Designing a minibinder against a biotin ligase

How does a helical protein get a grip on a surface made largely of loops, with small side chains, exposed backbone and scattered charges? That was the problem posed by this site on biotin--[biotin carboxyl-carrier protein] ligase from Acuticoccus. Every structure and every change in binding described here came from computation, not from experiment.

The target sequence was: MMGADPQSAPIVHLGDVGSTNDEAMARLRATASPLWVIADRQVAGRGRRGRPWVSEPGNLYASFAFSPTWSETAFGLLPLAAAVALADAVDSLGVSARVKWPNDVLVNGLKVSGILIESEWVGTVRRVVVGFGVNVTHHPTAAPSAHLAEFQPNIDVAMMQGALLPAFANVLEALGRPDGVASVRQRWLDRAAGIGQPIDVRLEAETRSGVFEGLDADGHLILRHADDTSERIAAGDVFLRAAS

The 93-residue starting binder was: SALEEAEELKKEMLKRLDEYKKLSDDEDFIEEVEDLIENLKDWYEEEKDAVLSLGDISEEEAAEFFLFLLKKWEFDIFRDLEKMLEKVKEKEQ

This is the structural model for those sequences.
Amino acid sequence: MMGADPQSAPIVHLGDVGSTNDEAMARLRATASPLWVIADRQVAGRGRRGRPWVSEPGNLYASFAFSPTWSETAFGLLPLAAAVALADAVDSLGVSARVKWPNDVLVNGLKVSGILIESEWVGTVRRVVVGFGVNVTHHPTAAPSAHLAEFQPNIDVAMMQGALLPAFANVLEALGRPDGVASVRQRWLDRAAGIGQPIDVRLEAETRSGVFEGLDADGHLILRHADDTSERIAAGDVFLRAAS
Amino acid sequence: SALEEAEELKKEMLKRLDEYKKLSDDEDFIEEVEDLIENLKDWYEEEKDAVLSLGDISEEEAAEFFLFLLKKWEFDIFRDLEKMLEKVKEKEQ
Repeated sequence: MMGADPQSAPIVHLGDVGSTNDEAMARLRATASPLWVIADRQVAGRGRRGRPWVSEPGNLYASFAFSPTWSETAFGLLPLAAAVALADAVDSLGVSARVKWPNDVLVNGLKVSGILIESEWVGTVRRVVVGFGVNVTHHPTAAPSAHLAEFQPNIDVAMMQGALLPAFANVLEALGRPDGVASVRQRWLDRAAGIGQPIDVRLEAETRSGVFEGLDADGHLILRHADDTSERIAAGDVFLRAAS
Repeated sequence: SALEEAEELKKEMLKRLDEYKKLSDDEDFIEEVEDLIENLKDWYEEEKDAVLSLGDISEEEAAEFFLFLLKKWEFDIFRDLEKMLEKVKEKEQ
């Protein structure tokens, strides 16, 4: 596997940007070298499905760009890997974190981050950017959410950055090993919210209901229906029902 | 019950947001309040439907968690609106 190392990669720290994902991708296109882009503020930050990510100063906005030579299965695990890394980083700062499929990080059931992965093919080379938006000193009010300093007031952006970079390096190194898919899948399951519980999974045109049984070998969500059949779901939004 | 309490809280929040919208003519402030009203209505109906669809989990436990999320959001919304309103009124002086 390619030896991109997020912990040792150059960090480009910028003030105001459109989006750290765009800045990181542009630089990867220009140099073909892995890097971080970290910004104080994003004026056109993005979340999943084209939604804006409000990015005022005081939170971490960081994107890692690289060109992995992984199998499709390992690449498919990257959202879970990013969530595991972020949860590990948050945990190392004294705040207990869980993950919700596919890539939400939760504290006390409240979302504290956004993770956005974007990629493109250029010939046989895949360029990948993993973007992290982490609520450190404030959080948006468009939906229920939280920020880390609510739980540990001494946490600041520098501490969050210092925890994230090595945690992500650790997870990418693990994912790149021969047993990496199984290893990262298990690490995600160890932190997962909702295993064994009823959930809804929202797809583009419909919602599917069932018991969240876990992940298959490819990291797809396994949903058990009332008639005891099981379904594998590759993408969607999970809505946890009550914890029992 | 927690679900009845959540319904009353939603009604109180919407009423209070309508009152906040009248406290300033600032266009950014009005837009923020209008966005919150829409987001609250959409989130509440969507999340309540998901919770009420549970067959195997106590309805009371689901409702208590739903109410917890709504109470947290209420606190955040009005704390932030008060700060925004203070800034708008300081500029008017």

Each variant was built on the best design so far, the incumbent, and compared with it. All mutations were in the binder.

We begin in helix 2 with Asp35Met/Leu36Tyr. The starting design had no reliable pose, so neither old residue had a known partner. This variant was predicted to bind more strongly, and it became the incumbent. Met35 lay against target Ala142, while Tyr36 packed on target Thr141 and hydrogen-bonded to it. Both suited a small, partly nonpolar patch, though their contributions could not be separated.

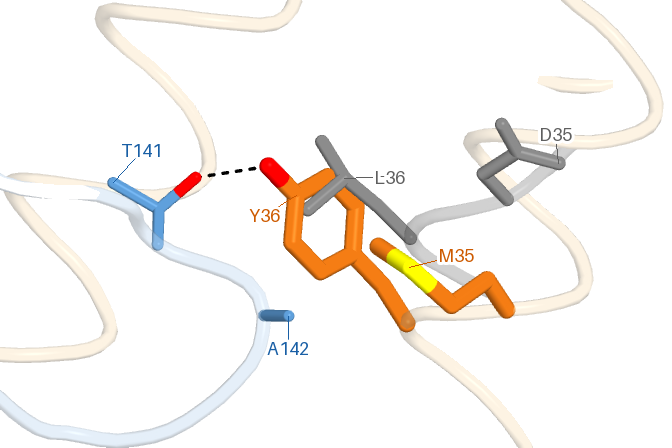
Asp35Met/Leu36Tyr by target Thr141 and Ala142, with old side chains gray, new ones orange and target residues blue. Dashes in these pictures mark polar contacts in a single prediction; a bond that most other predictions lack is treated as absent in the text.

Next came Glu46Leu/Trp73Tyr. Glu46 had formed a salt bridge with target Arg202, and Trp73, in helix 3, had covered target Ala142, Ala143 and Pro144 while hydrogen-bonding to the backbone of Thr141. The model suggested far lower affinity. No dependable pose remained, and losing either the charge pair or the broad indole ring could have been responsible.

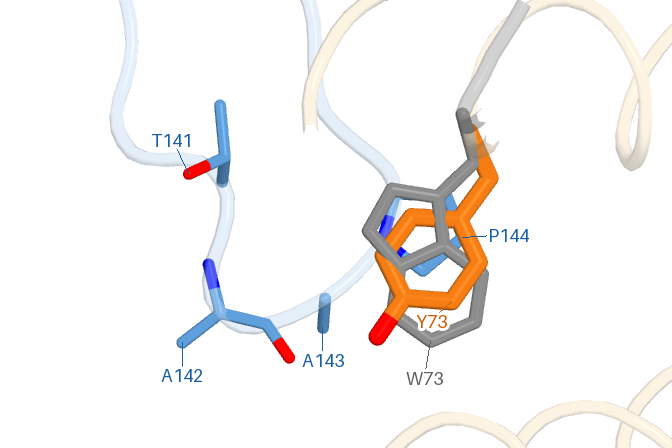
Trp73Tyr laid onto the earlier pose, with target Thr141, Ala142, Ala143 and Pro144.

Phe68Tyr added a hydroxyl to a helix 3 residue that had no steady target contact. The predicted interaction was essentially undisturbed, and the incumbent stayed. Tyr68 found no lasting partner either, which presumably explained the indifference.

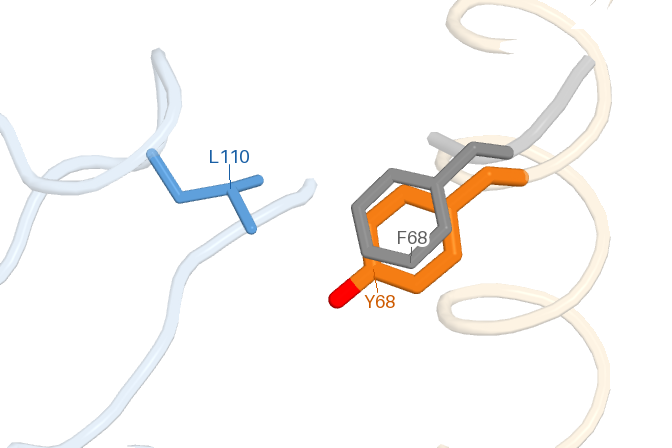
Phe68Tyr, with target Leu110.

Phe68Met/Leu69Phe changed that position again, along with Leu69, which had rested on target Leu110. This variant was expected to bind far less strongly. It had no convincing pose; a ring at 69 may have been too bulky, although Met68 could not be cleared.

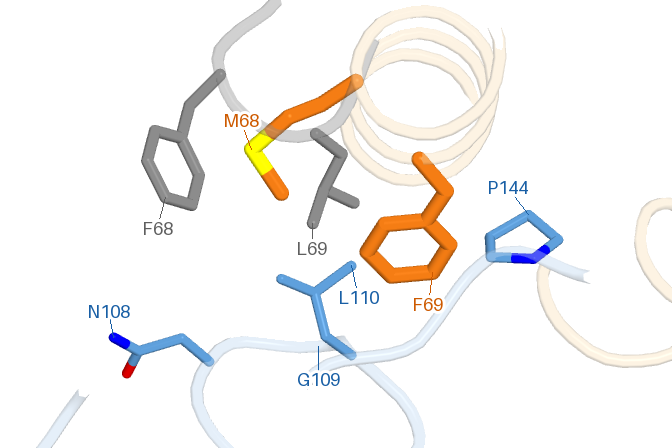
Phe68Met/Leu69Phe, with target Asn108, Gly109, Leu110 and Pro144.

Asn39Asp/Asp80Leu altered two hydrogen-bonding residues: Asn39 had reached the backbone of target Ala142, and Asp80 had reached target Thr141. Modelled affinity fell sharply, and the pose became uncertain. Aspartate lacks asparagine's donor group and leucine's side chain cannot hydrogen-bond, so either mutation might have loosened the hold on this loop.

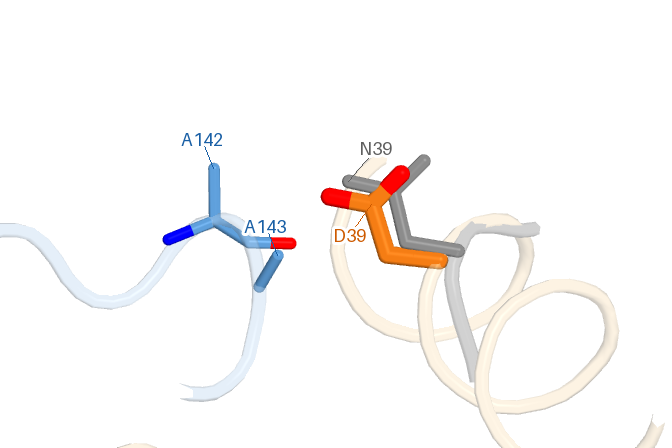
Asn39Asp laid onto the earlier pose, with target Ala142 and Ala143.

Ala50Ile enlarged a helix 2 residue that had only grazed target Leu240 and Arg241. The computed interaction was undermined. No reliable pose emerged, perhaps because the branched side chain did not fit its surroundings as they stood.

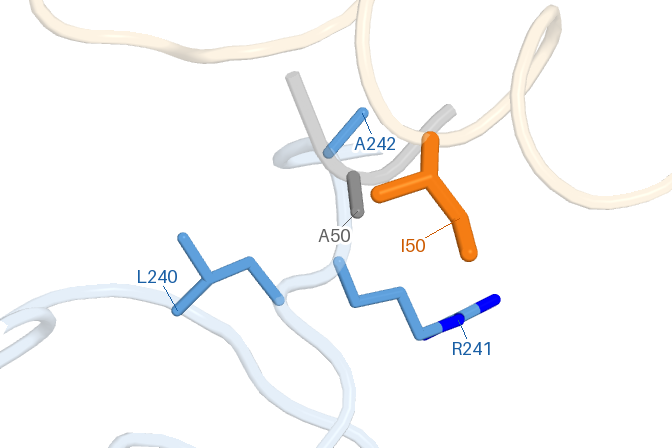
Ala50Ile, with target Leu240, Arg241 and Ala242.

Ala50Phe/Lys72Tyr paired a ring at that position with a change in helix 3. Lys72 had lain along target Leu110, hydrogen-bonded to His139 and the Ser145 backbone, and formed a salt bridge with Glu150. The variant was predicted to bind much more weakly. It could not be placed with confidence. Tyrosine could hardly replace that charged network, but Phe50 may also have cost something.

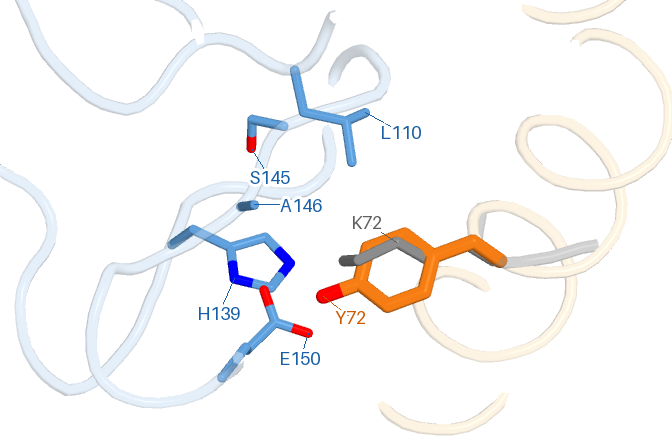
Lys72Tyr laid onto the earlier pose, with target Leu110, His139, Ser145, Ala146 and Glu150.

Trp43Gln replaced a helix 2 ring that had packed against target Pro144. The model put affinity far below the incumbent's. The pose was no longer trustworthy, and this time a single mutation was responsible. Proline stacks well on aromatic faces, which glutamine likely could not imitate.

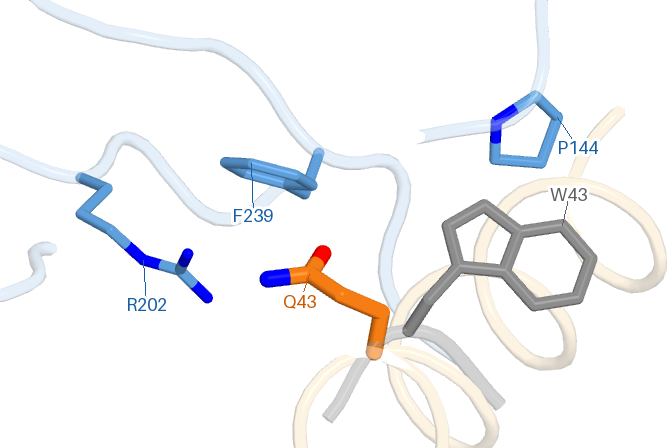
Trp43Gln laid onto the earlier pose, with target Pro144, Arg202 and Phe239.

Ala50Ile/Ser53Gly revisited isoleucine at the lightly touching position 50 and also trimmed Ser53, which had sat against target Arg241 and Ala242. The predicted interaction was about unchanged, so the incumbent remained. Ile50 now packed on target Phe239 and Leu240, Gly53 skimmed target Gln197 and residues 241 to 243, and binder Leu54 lost target Leu240. Glycine apparently offset the cost of isoleucine, perhaps by making room.

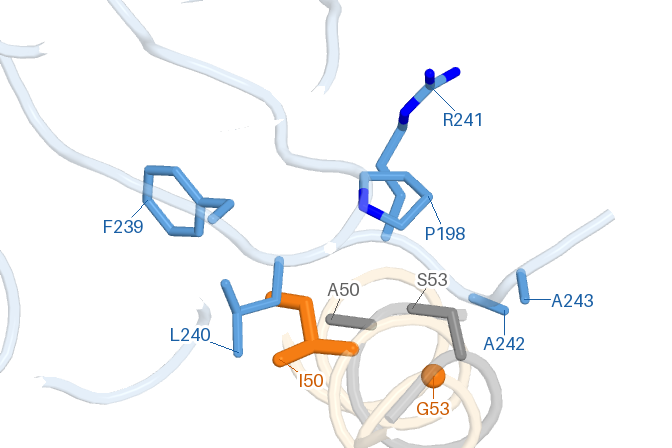
Ala50Ile/Ser53Gly, with target Pro198 and the stretch from Phe239 to Ala243.

Ile77Leu swapped one isomer for another in helix 3, where Ile77 had just brushed target Thr141. This variant was computed to bind far less strongly. It yielded no dependable pose, and so faint a contact did not explain so large an effect.

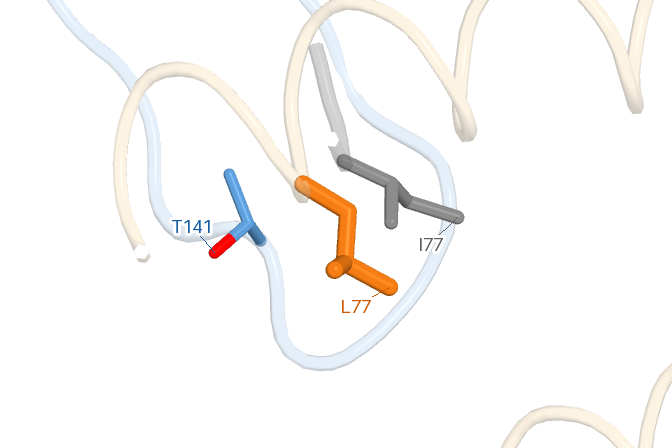
Ile77Leu, with target Thr141.

Leu69Val shortened the side chain resting on target Leu110. The model suggested much higher affinity, and this became the incumbent. Val69 touched both Leu110 and Pro144 of the target, while binder Ser53 and Leu54 let go of target Ala242 and Leu240. The smaller residue may have let helix 3 settle more snugly against the loops.

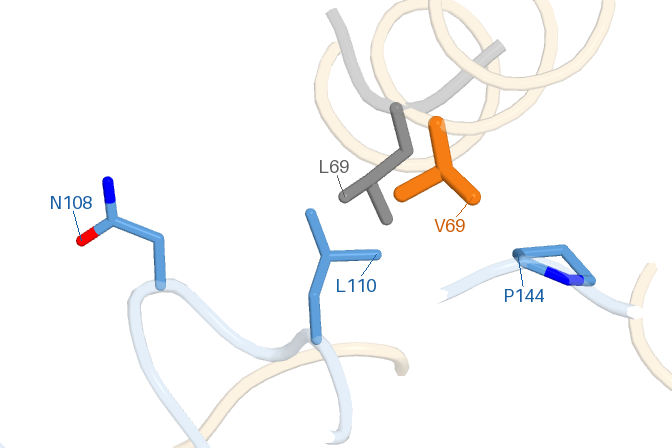
Leu69Val, with target Asn108, Leu110 and Pro144.

In Asp49Met/Phe65Asp, the old Asp49 of helix 2 had glanced off target Arg241 and Ala242, and Phe65 of helix 3 had packed on target Asn108 and Gly109. The computed interaction was greatly reinforced, and both mutations were carried forward. Neither new residue held a steady target contact. Instead the pose shifted, bringing binder Ser53 onto target Pro198, Leu54 onto target Gln197, and Asp76 near the like charge of target Glu150. The gain may have come from this reseating.

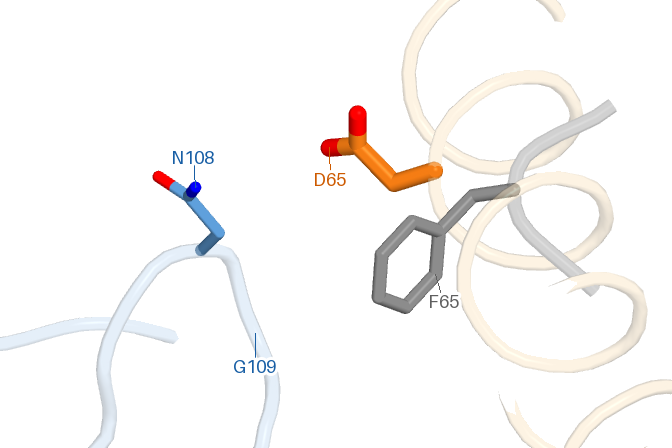
Phe65Asp, with target Asn108 and Gly109.

Asp65Phe then restored the ring in place of the contact-free aspartate, leaving Met49 alone. This variant was predicted to bind less strongly and was set aside. The pose moved again, and Phe65 found no steady partner. Aspartate therefore seemed to matter in its own right, though direct contacts did not reveal why.

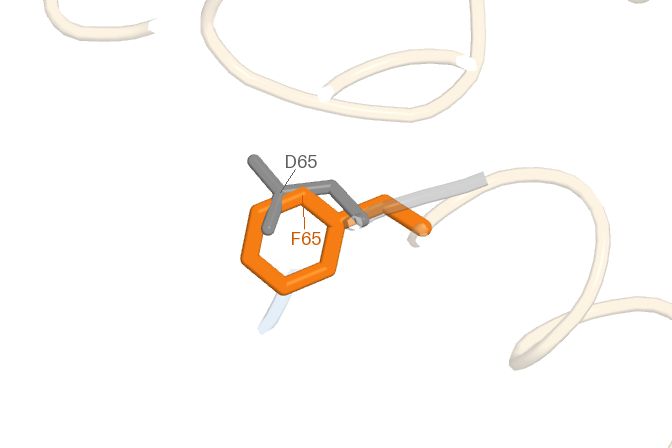
Asp65Phe, with no target residue close enough to be drawn.

Glu46Tyr/Ala62Ser changed the salt-bridge partner of target Arg202 and a helix 3 alanine with no steady contact. Modelled affinity stayed about where it was, and the incumbent stood. Tyr46 leaned on target Arg241, while Ser62 remained unengaged. The salt bridge thus looked replaceable, possibly because the new packing compensated.

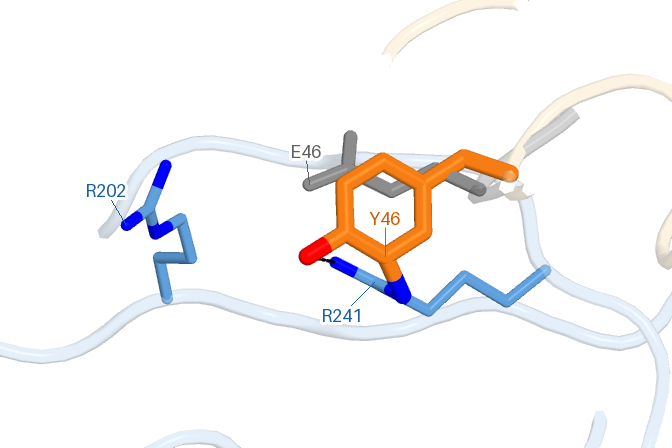
Glu46Tyr, with target Arg202 and Arg241.

Asn39Asp/Lys87Glu again changed the hydrogen-bond partner of the target's Ala142 backbone, now alongside a helix 3 lysine with no steady contact. The predicted interaction was severely undermined. Asp39 formed a salt bridge with target Arg48, binder Met35 moved to target Arg48 and Arg49, and both Met35 and Trp73 lost Ala142. Binder Asp76 also left target Glu150, and Glu87 had no partner. Asp39 may have drawn the binder off the loop, although it was never tested alone.

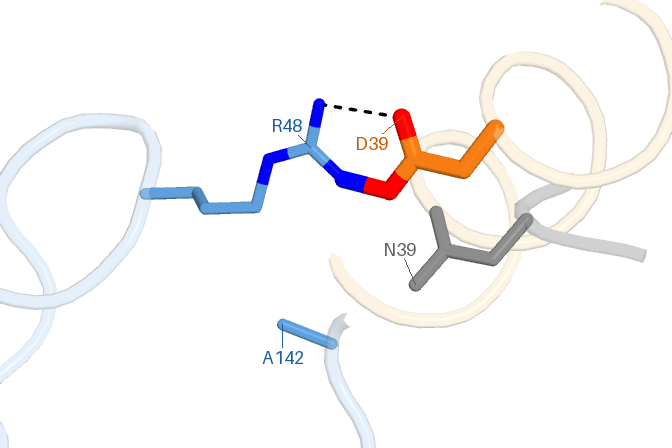
Asn39Asp, with target Arg48 and Ala142.

The best design overall carried Asp35Met/Leu36Tyr/Asp49Met/Phe65Asp/Leu69Val. It had a confidently modelled interface and was predicted to bind far better than the start.

Its sequence was: SALEEAEELKKEMLKRLDEYKKLSDDEDFIEEVEMYIENLKDWYEEEKMAVLSLGDISEEEAAEDFLFVLKKWEFDIFRDLEKMLEKVKEKEQ

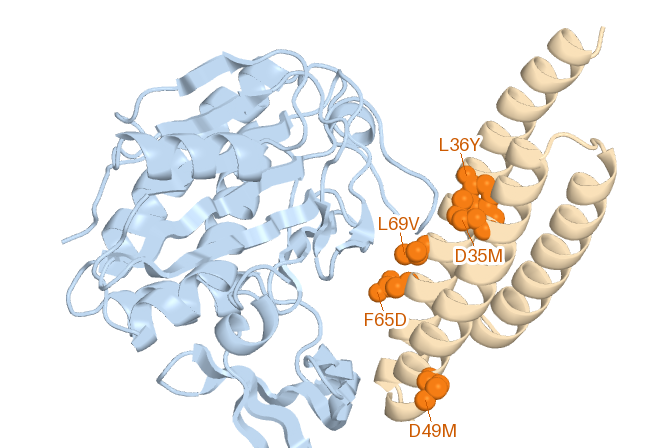
The final complex, with the target pale blue, the binder pale orange and side chains that differ from the start as orange spheres.

So what did this target want? The predictions favored a close grip on its loop from His139 to Ser145. On the binder, that meant aromatic Trp43 and compact Val69 against target Pro144, the best-isolated preferences at the interface, with Trp73 spread over the loop and Met35 and Tyr36 beside it. Polar anchors, tested only in paired mutations, completed the grip: Asn39 donating to target backbone, Lys72 pairing with target Glu150, and Asp80 bonding to target Thr141. Binder Asp76, never varied, hydrogen-bonded to target His139.

Toward the edges, the predictions favored aspartate over phenylalanine at binder position 65 and tolerated tyrosine at 68 and, alongside Ser62, at 46. They argued against glutamine at 43, leucine at 77 and extra bulk at 50 without room to receive it. More tentatively, they also disfavored rings at 69 or 72 and a negative charge at 39, even one that gained a salt bridge.